Nanobody substitutions against a NUDIX hydrolase

A tryptophan on a strand of the target, a NUDIX hydrolase, lay between two parts of the binding site: a patch of strands and polar loop residues on one side, and a loop carrying proline, tyrosine and asparagine on the other. The binder was a 112-residue nanobody. All structures and binding outcomes here were computer predictions, not measurements.

Target sequence: MARYPQILSVHLFLLRDDEILLQLRKNTGYRDGCWSVIAGHVEAKESATNAMMREAKEESGILLDSKDLVLVHVMHRFENQERVDFFFKANKWKGEPVIMEPNKAGALEWVRLSELPYNVVPYVKQAIELGLKKGQIYSEYGWT

Starting nanobody: EVQLVESGGGLVQAGGSLRLSCVASGITVSGASLAWYRQPPGNERDWVATILPRQIVYADSVKGRFTVSRDNAKNTLYLQMNSLEPEDTATYYCWDDRRGIWGQGTLVTVSS

In silico complex, binder last:
């Protein structure tokens, strides 16, 4: 008997001093016009770390080294489907982030963690506050 | 304190044009991050465009038909809507991205 599947996604908190890189969503059908982070699904036969490195390169052109990725939060999320979201941080990388997928992202902005825009995607905002800022390992979103 | 006031809505025939205004106070539009949203009758608010200091990002549904501009002397953000279709019928809102402040909205009705 097959078990109920979960969608695995990876999210990058790219950090520079007191700033985080945010990405304006467009044309995705989900929270378009809101700010999120570099993120994507884990593919078949791919580890979460490898997915994070791949998505960073695909979406922004930067190169991450696996030793520089730190898992800071895991979220069990229900939004239309059941999801497990991994949140990594990195403060070392090669290259300058630019939009590589202009159909899905409209802008990249470095934003102070103390001055996040009001319309950061809500589950991403929760992970920044609980995971990155408060050091909580785990949270849930959307189950009630 | 920040206020955003939309105006310029009304009834227009399909294929027509209309220009909306968002007059701001308490902020300067030239350096602000603002947005246009719209709420069709009986539906959720939909994103239309985001205005950043150095670029404007449009939803694909309006790209090529709608144009955002600023008049810094009047502290006003404009939405020029061309080639209007009945699906563009909605209440249009100006939004301050940074402070989470909405204007009161202005109704646009596009008749076929």
């Amino acid at each position: 008997m097959a078990r109920y599947p979960q969608i695995l996604s990876v999210h990058l908190f790219l950090l520079r001093d007191d700033e985080i890189l945010l990405q304006l969503r467009k044309n995705t059908g989900y929270r378009d016009g809101c700010w999120s982070v570099i993120a994507g699904h884990v593919e078949a036969k791919e580890s979460a770390t490898n997915a994070m490195m791949r998505e960073a390169k695909e979406e922004s052109g930067i190169l991450l080294d696996s030793k520089d990725l730190v898992l800071v939060h895991v979220m069990h999320r229900f939004e239309n489907q059941e999801r497990v979201d991994f949140f990594f941080k990195a403060n070392k990388w090669k290259g300058e982030p630019v939009i590589m997928e202009p159909n899905k992202a409209g802008a990249l902005e470095w934003v102070r963690l103390s001055e996040l825009p009001y319309n950061v995607v809500p589950y991403v905002k929760q992970a920044i506050e609980l995971g990155l800022k408060k050091g909580q390992i785990y949270s849930e979103y959307g189950w009630t | 304190e920040v206020q955003l006031v939309e105006s310029g809505g009304g009834l227009v025939q399909a294929g027509g044009s209309l220009r909306l205004s968002c007059v701001a106070s308490g902020i300067t539009v030239s350096g602000a991050s603002l947005a246009w949203y719209r709420q069709p009758p009986g539906n959720e608010r939909d994103w239309v465009a985001t205005i950043l200091p150095r670029q404007i990002v449009y939803a694909d549904s309006v790209k090529g038909r709608f144009t955002v501009s600023r008049d810094n002397a009047k502290n006003t953000l404009y939405l020029q809507m061309n080639s209007l279709e009945p699906e563009d019928t909605a209440t249009y809102y100006c939004w301050d991205d940074r402070r989470g402040i909405w204007g009161q909205g202005t109704l646009v009705t596009v008749s076929s």

Residues were numbered sequentially along each chain, without an antibody numbering scheme. At the start, the binder's framework Trp47 rested on target Lys26, Asp32 and Gly33, and its Asp60 hydrogen-bonded to target Asn27. CDR2 covered target Leu24, Trp35 and Gly106, while CDR3 met Trp35 and the loop from Glu115 to Asn119. Substitutions were all in the binder, and each variant was compared with the baseline, the best design up to then.

Variant 1. Leu52Gly+Val57Ile was predicted to impair binding severely. In CDR2, Leu52 had packed on target Trp35, and Val57 on target Leu24 and Gly106. Glycine removed the side chain that covered the indole, while isoleucine added bulk at an existing contact. No reliable pose emerged, so neither substitution could be singled out.

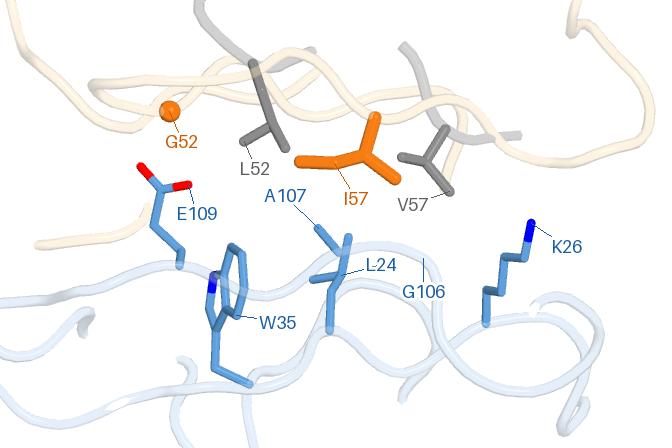
Leu52Gly+Val57Ile near target Leu24, Trp35 and Gly106, with old side chains gray, new ones orange and target residues blue. Throughout, dashed lines are the polar contacts of just the one model drawn; only those that persist from model to model count as bonds in the text.

Variant 2. Leu52Gly+Gln55Arg+Arg99Ser was modelled as a far worse binder than the baseline. Gln55 in CDR2 had only grazed target Gly106 and Ala107, and Arg99 in CDR3 had grazed target Tyr118. Again the complex could not be placed with confidence. Leu52Gly was common to both variants and removed the firmest of these contacts, making it the likeliest cause, though it was not tested alone.

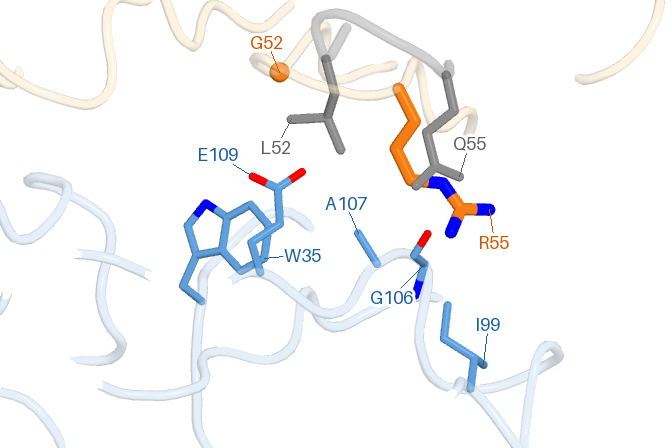
Gln55Arg and Leu52Gly near target Trp35, Gly106, Ala107 and Glu109.

Variant 3. With Arg98Tyr, predicted engagement of the target strengthened. In CDR3, Arg98 had formed a salt bridge with target Glu115. Tyrosine gave that up and lay against Glu115, Leu116 and Pro117, while binder Trp95 and Asp97 gained packing on target Asn119. Aromatic rings pair well with proline, and this broader contact probably outweighed the charge pair. The variant became the baseline.

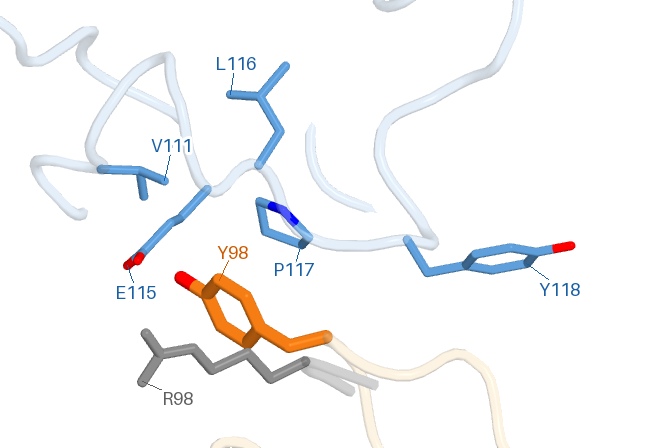
Arg98Tyr beside target Glu115, Leu116 and Pro117.

Variant 4. Asp97Tyr+Gly100Leu was expected to bind about as well as the baseline. In CDR3, Tyr97 traded aspartate's hydrogen bonds to target Trp35 and Asn119 for packing across Trp35, Pro117 and Asn119, and kept the backbone hydrogen bond to target Tyr118. Leu100 packed on Tyr118, which glycine had hardly reached, but binder Trp95 lost its contact with that ring. Gains and losses seemed to cancel, and the baseline stood.

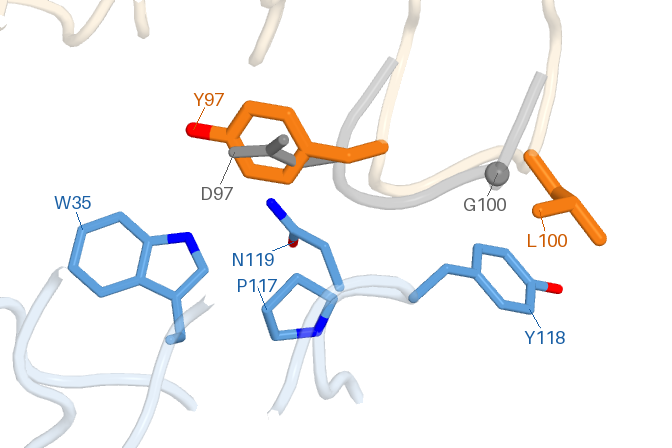
Asp97Tyr+Gly100Leu beside target Trp35, Pro117, Tyr118 and Asn119.

Variant 5. Thr50Ile+Leu52Tyr+Tyr98Pro brought a large predicted impairment. In the baseline, Thr50 of CDR2 packed on target Leu24, Leu52 on Trp35 and Glu109, and Tyr98 on Glu115 through Pro117. The variant enlarged both CDR2 side chains and replaced the CDR3 aromatic with a backbone-constraining proline. With no dependable pose, their effects could not be separated.

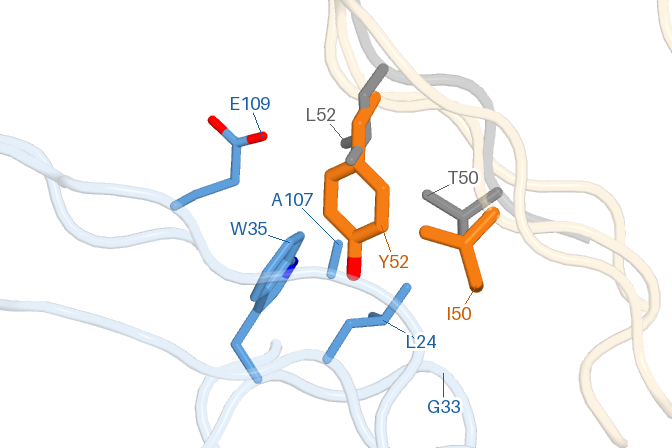
Leu52Tyr and Thr50Ile, laid onto the earlier design's pose, near target Leu24, Trp35 and Glu109.

Variant 6. Tyr58Arg+Tyr98Leu+Arg99His was computed to be a worse binder than the baseline. Position 58 in CDR2 only brushed target Lys26 with either side chain, and His99 made just a glancing contact with target Tyr118. The clearest difference was at Leu98, which still met target Glu115 but no longer Leu116 or Pro117. This suggested that hydrophobicity could not replace the reach and flat face of tyrosine.

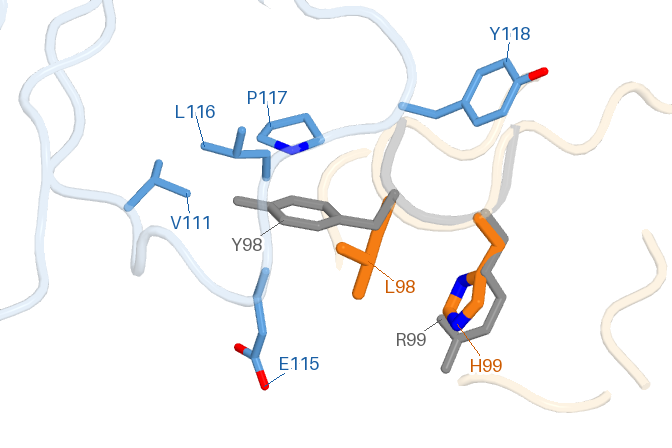
Tyr98Leu and Arg99His near target Glu115, Leu116, Pro117 and Tyr118.

Variant 7. With Ser30Arg+Asp97Leu+Arg99Lys, modelled engagement increased. Position 30 in CDR1 made no lasting contact before or after, and Lys99 scarcely reached target Tyr118. Leu97 lost the hydrogen bonds to target Trp35 and Asn119 but retained packing on Asn119 and the backbone bond to Tyr118. The contacts did not explain the gain, although not having to strip water from a carboxylate may have helped. All three substitutions were carried forward.

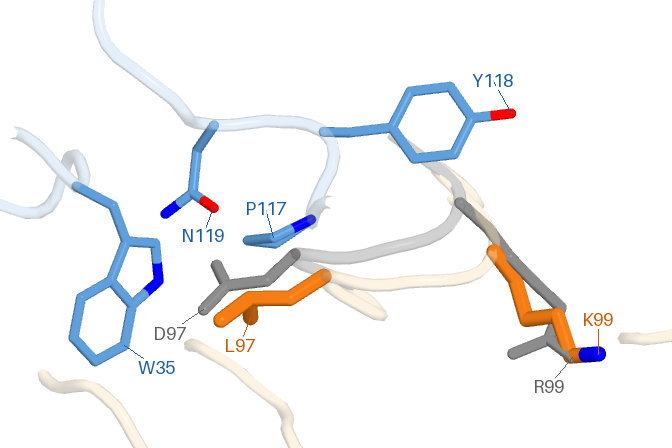
Asp97Leu and Arg99Lys near target Trp35, Pro117, Tyr118 and Asn119.

Variant 8. Tyr98His was expected to bind much more weakly than the baseline. Histidine kept the contact with target Pro117 but lost Glu115 and Leu116. A salt bridge present in the baseline, between binder Asp60 and target Lys26, also disappeared. The smaller, more polar ring apparently could not span the loop as tyrosine did.

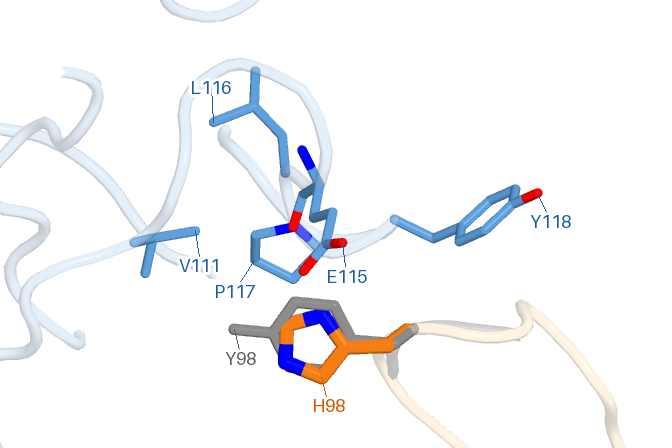
Tyr98His beside target Glu115, Leu116 and Pro117.

Variant 9. Trp95Gly+Gly100Leu was a predicted impairment. Trp95 in CDR3 had packed on target Tyr118 and Asn119, and glycine held neither. Leu100 did pack on Tyr118, but apparently could not make up for the missing indole. Since Leu100 had been tolerated in variant 4, suspicion fell mainly on Trp95Gly.

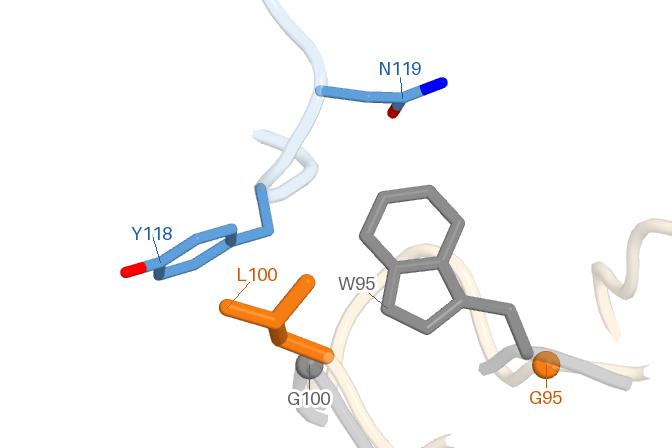
Trp95Gly+Gly100Leu beside target Tyr118 and Asn119.

Variant 10. Leu97Phe+Gly100Val was modelled as a much poorer binder than the baseline. Phe97 added packing on target Trp35 and Pro117, and Val100 packed on target Tyr118, while binder Tyr98 lost target Glu115. The contacts gave little reason for so large a drop. One possibility was that β-branched valine strained a backbone shape that glycine had allowed.

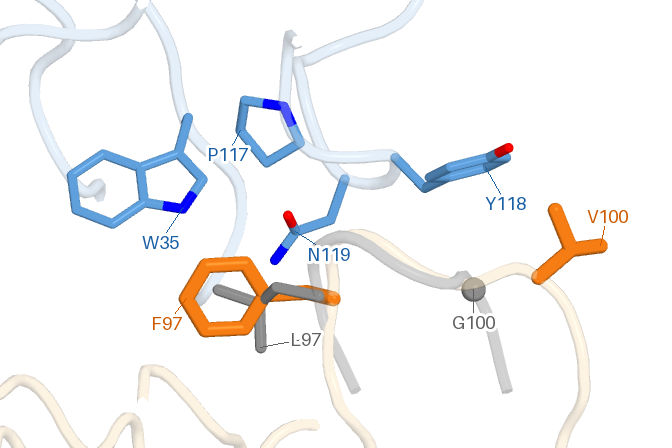
Leu97Phe+Gly100Val beside target Trp35, Pro117, Tyr118 and Asn119.

Variant 11. With Leu97Met+Gly100Asp, computed engagement intensified. Met97 reached target Pro117 while keeping the Asn119 packing and the backbone bond to Tyr118, and Asp100 packed on Tyr118. The flexible, unbranched methionine plausibly filled the space without disturbing its neighbours, though the gain belonged to the pair. This became the baseline.

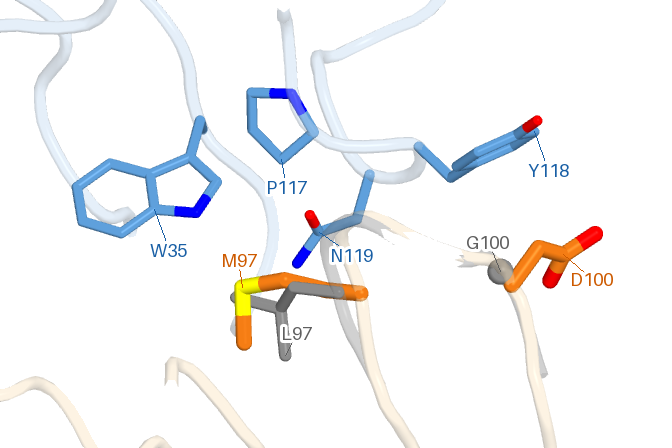
Leu97Met+Gly100Asp beside target Pro117, Tyr118 and Asn119.

Variant 12. Met97Asp was expected to bind far less well than the baseline. Packing on target Pro117 and Asn119 vanished, leaving only the backbone bond to Tyr118, and binder Tyr98 lost target Glu115. Aspartate did not recover the hydrogen bonds it had made in the starting design. In this altered CDR3, it seemed to bring the cost of a charge without any compensating partner.

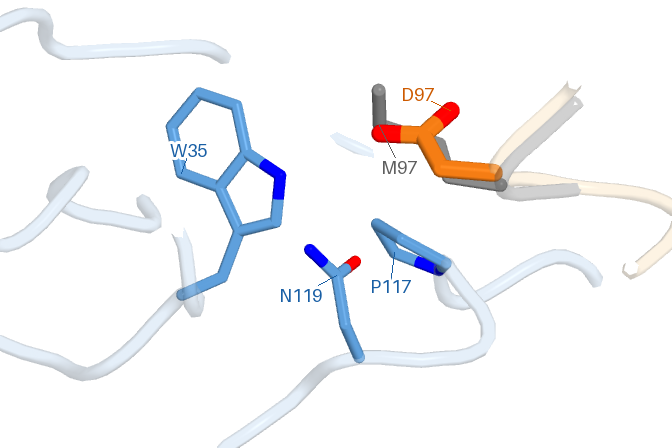
Met97Asp near target Trp35, Pro117 and Asn119.

Variant 13. Met97Phe was, by prediction, a probable wash. Phenylalanine preserved methionine's contacts and added target Trp35, while binder Tyr98 again lost target Glu115. A six-membered ring therefore appeared to fit here, and losing Glu115 was not necessarily costly. That pointed toward Val100, or its pairing with Phe97, as the trouble in variant 10. Methionine stayed.

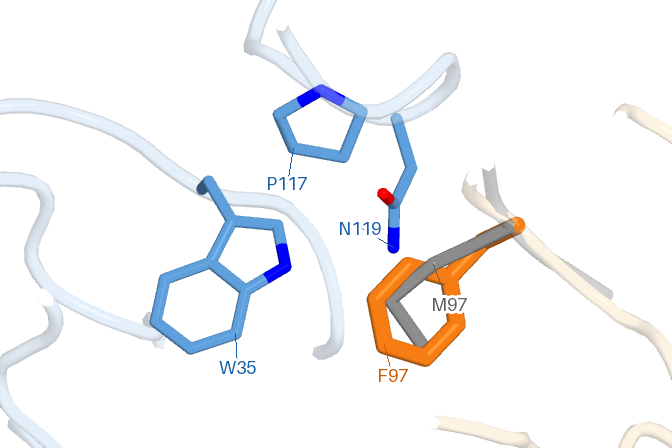
Met97Phe beside target Trp35, Pro117 and Asn119.

Variant 14. Met97Ser+Asp100Trp was computed to be a far weaker binder than the baseline. Ser97 kept only the backbone bond to target Tyr118. Trp100 packed on that tyrosine, as aspartate had, but binder Trp95 lost it, and binder Tyr98 lost target Glu115. Serine was probably too short to reach Pro117 and Asn119, and the new indole may have competed with Trp95.

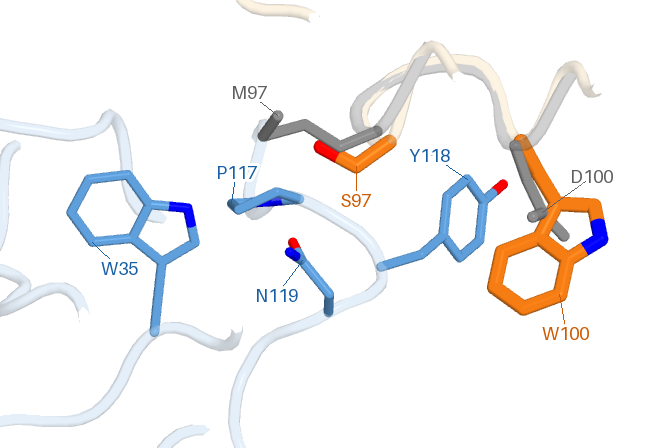
Met97Ser+Asp100Trp near target Trp35, Pro117, Tyr118 and Asn119.

Variant 15. With Met97Trp, predicted engagement waned sharply. Tryptophan touched target Trp35, Pro117 and Asn119 and kept the backbone bond, just as phenylalanine had, but binder Leu52 lost target Glu109. The contacts alone hardly accounted for the decline. The fused ring may have exceeded the available space and shifted CDR2.

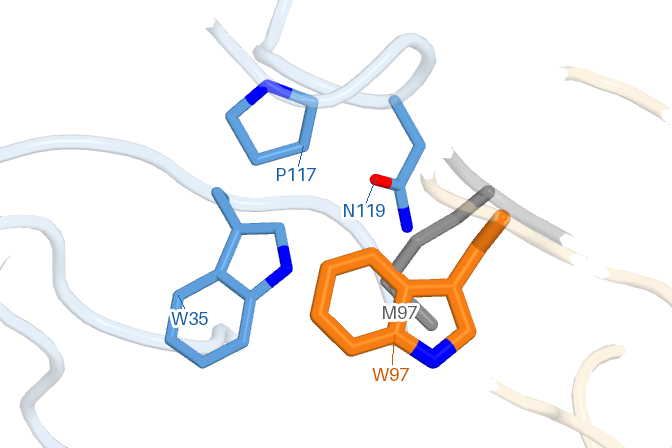
Met97Trp beside target Trp35, Pro117 and Asn119.

Variant 16. Met97Val+Tyr98Phe+Asp100Val was expected to fall far short of the baseline. The three original residues had together covered target Glu115 through Asn119. The variant put two β-branched residues into CDR3 and removed the tyrosine hydroxyl, and it yielded no trustworthy pose. Val100 had also featured in variant 10, but no single cause could be assigned.

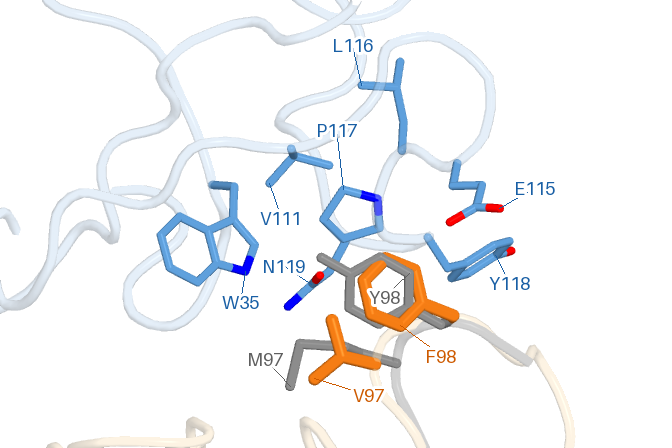
Tyr98Phe and Met97Val near target Glu115, Leu116, Pro117 and Asn119.

Variant 17. Leu52Tyr+Trp95Tyr produced a major predicted impairment. Leu52 had packed on target Trp35 and Glu109, and Trp95 on target Tyr118 and Asn119. Tyrosine was bulkier than the first and smaller than the second, so it may have fitted poorly in either place. The pose was too uncertain to tell.

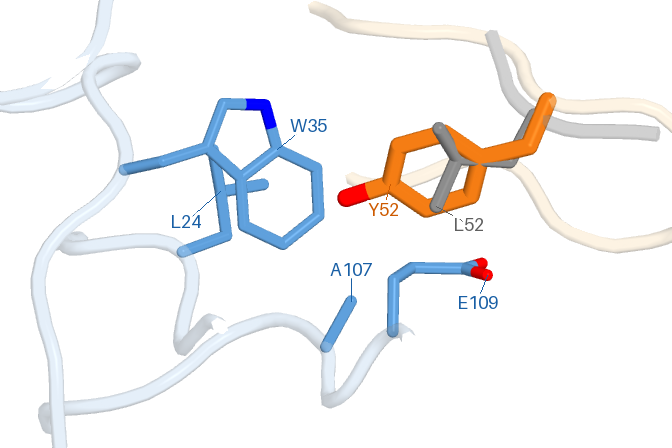
Leu52Tyr near target Leu24, Trp35, Ala107 and Glu109.

The best design overall was variant 11, which differed from the start by Ser30Arg+Asp97Met+Arg98Tyr+Arg99Lys+Gly100Asp. It was predicted to bind far better than the starting nanobody, with a confidently modelled interface.

Final nanobody: EVQLVESGGGLVQAGGSLRLSCVASGITVRGASLAWYRQPPGNERDWVATILPRQIVYADSVKGRFTVSRDNAKNTLYLQMNSLEPEDTATYYCWDMYKDIWGQGTLVTVSS

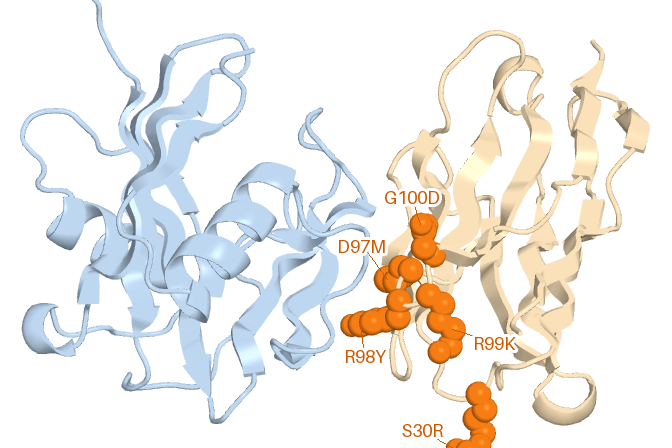
The whole final complex, with the target pale blue, the binder pale orange and side chains that differ from the start as orange spheres.

Against this target, the predictions favored close CDR3 packing along the loop from Glu115 to Asn119. At binder position 98 they favored tyrosine, which spanned target Glu115, Leu116 and Pro117, over arginine, histidine and probably leucine. At 97 they favored methionine or phenylalanine against target Pro117 and Asn119, alongside the backbone bond to Tyr118. Tryptophan appeared too large there, and aspartate and serine too short and polar. Trp95 was best retained against target Tyr118 and Asn119. Aspartate suited position 100, whereas valine and tryptophan appeared only in poorer variants.

Elsewhere, the predictions favored keeping binder Leu52 on target Trp35 and Glu109: every variant with glycine or tyrosine there lost its pose, though always with other substitutions present. Binder Thr50 and Val57 on target Leu24, and framework Trp47 and Asp60 around target Lys26, completed the modelled interface but were never varied alone. Extra bulk was not rewarded simply for touching more of the target, and the favored side chains were those that fitted the space.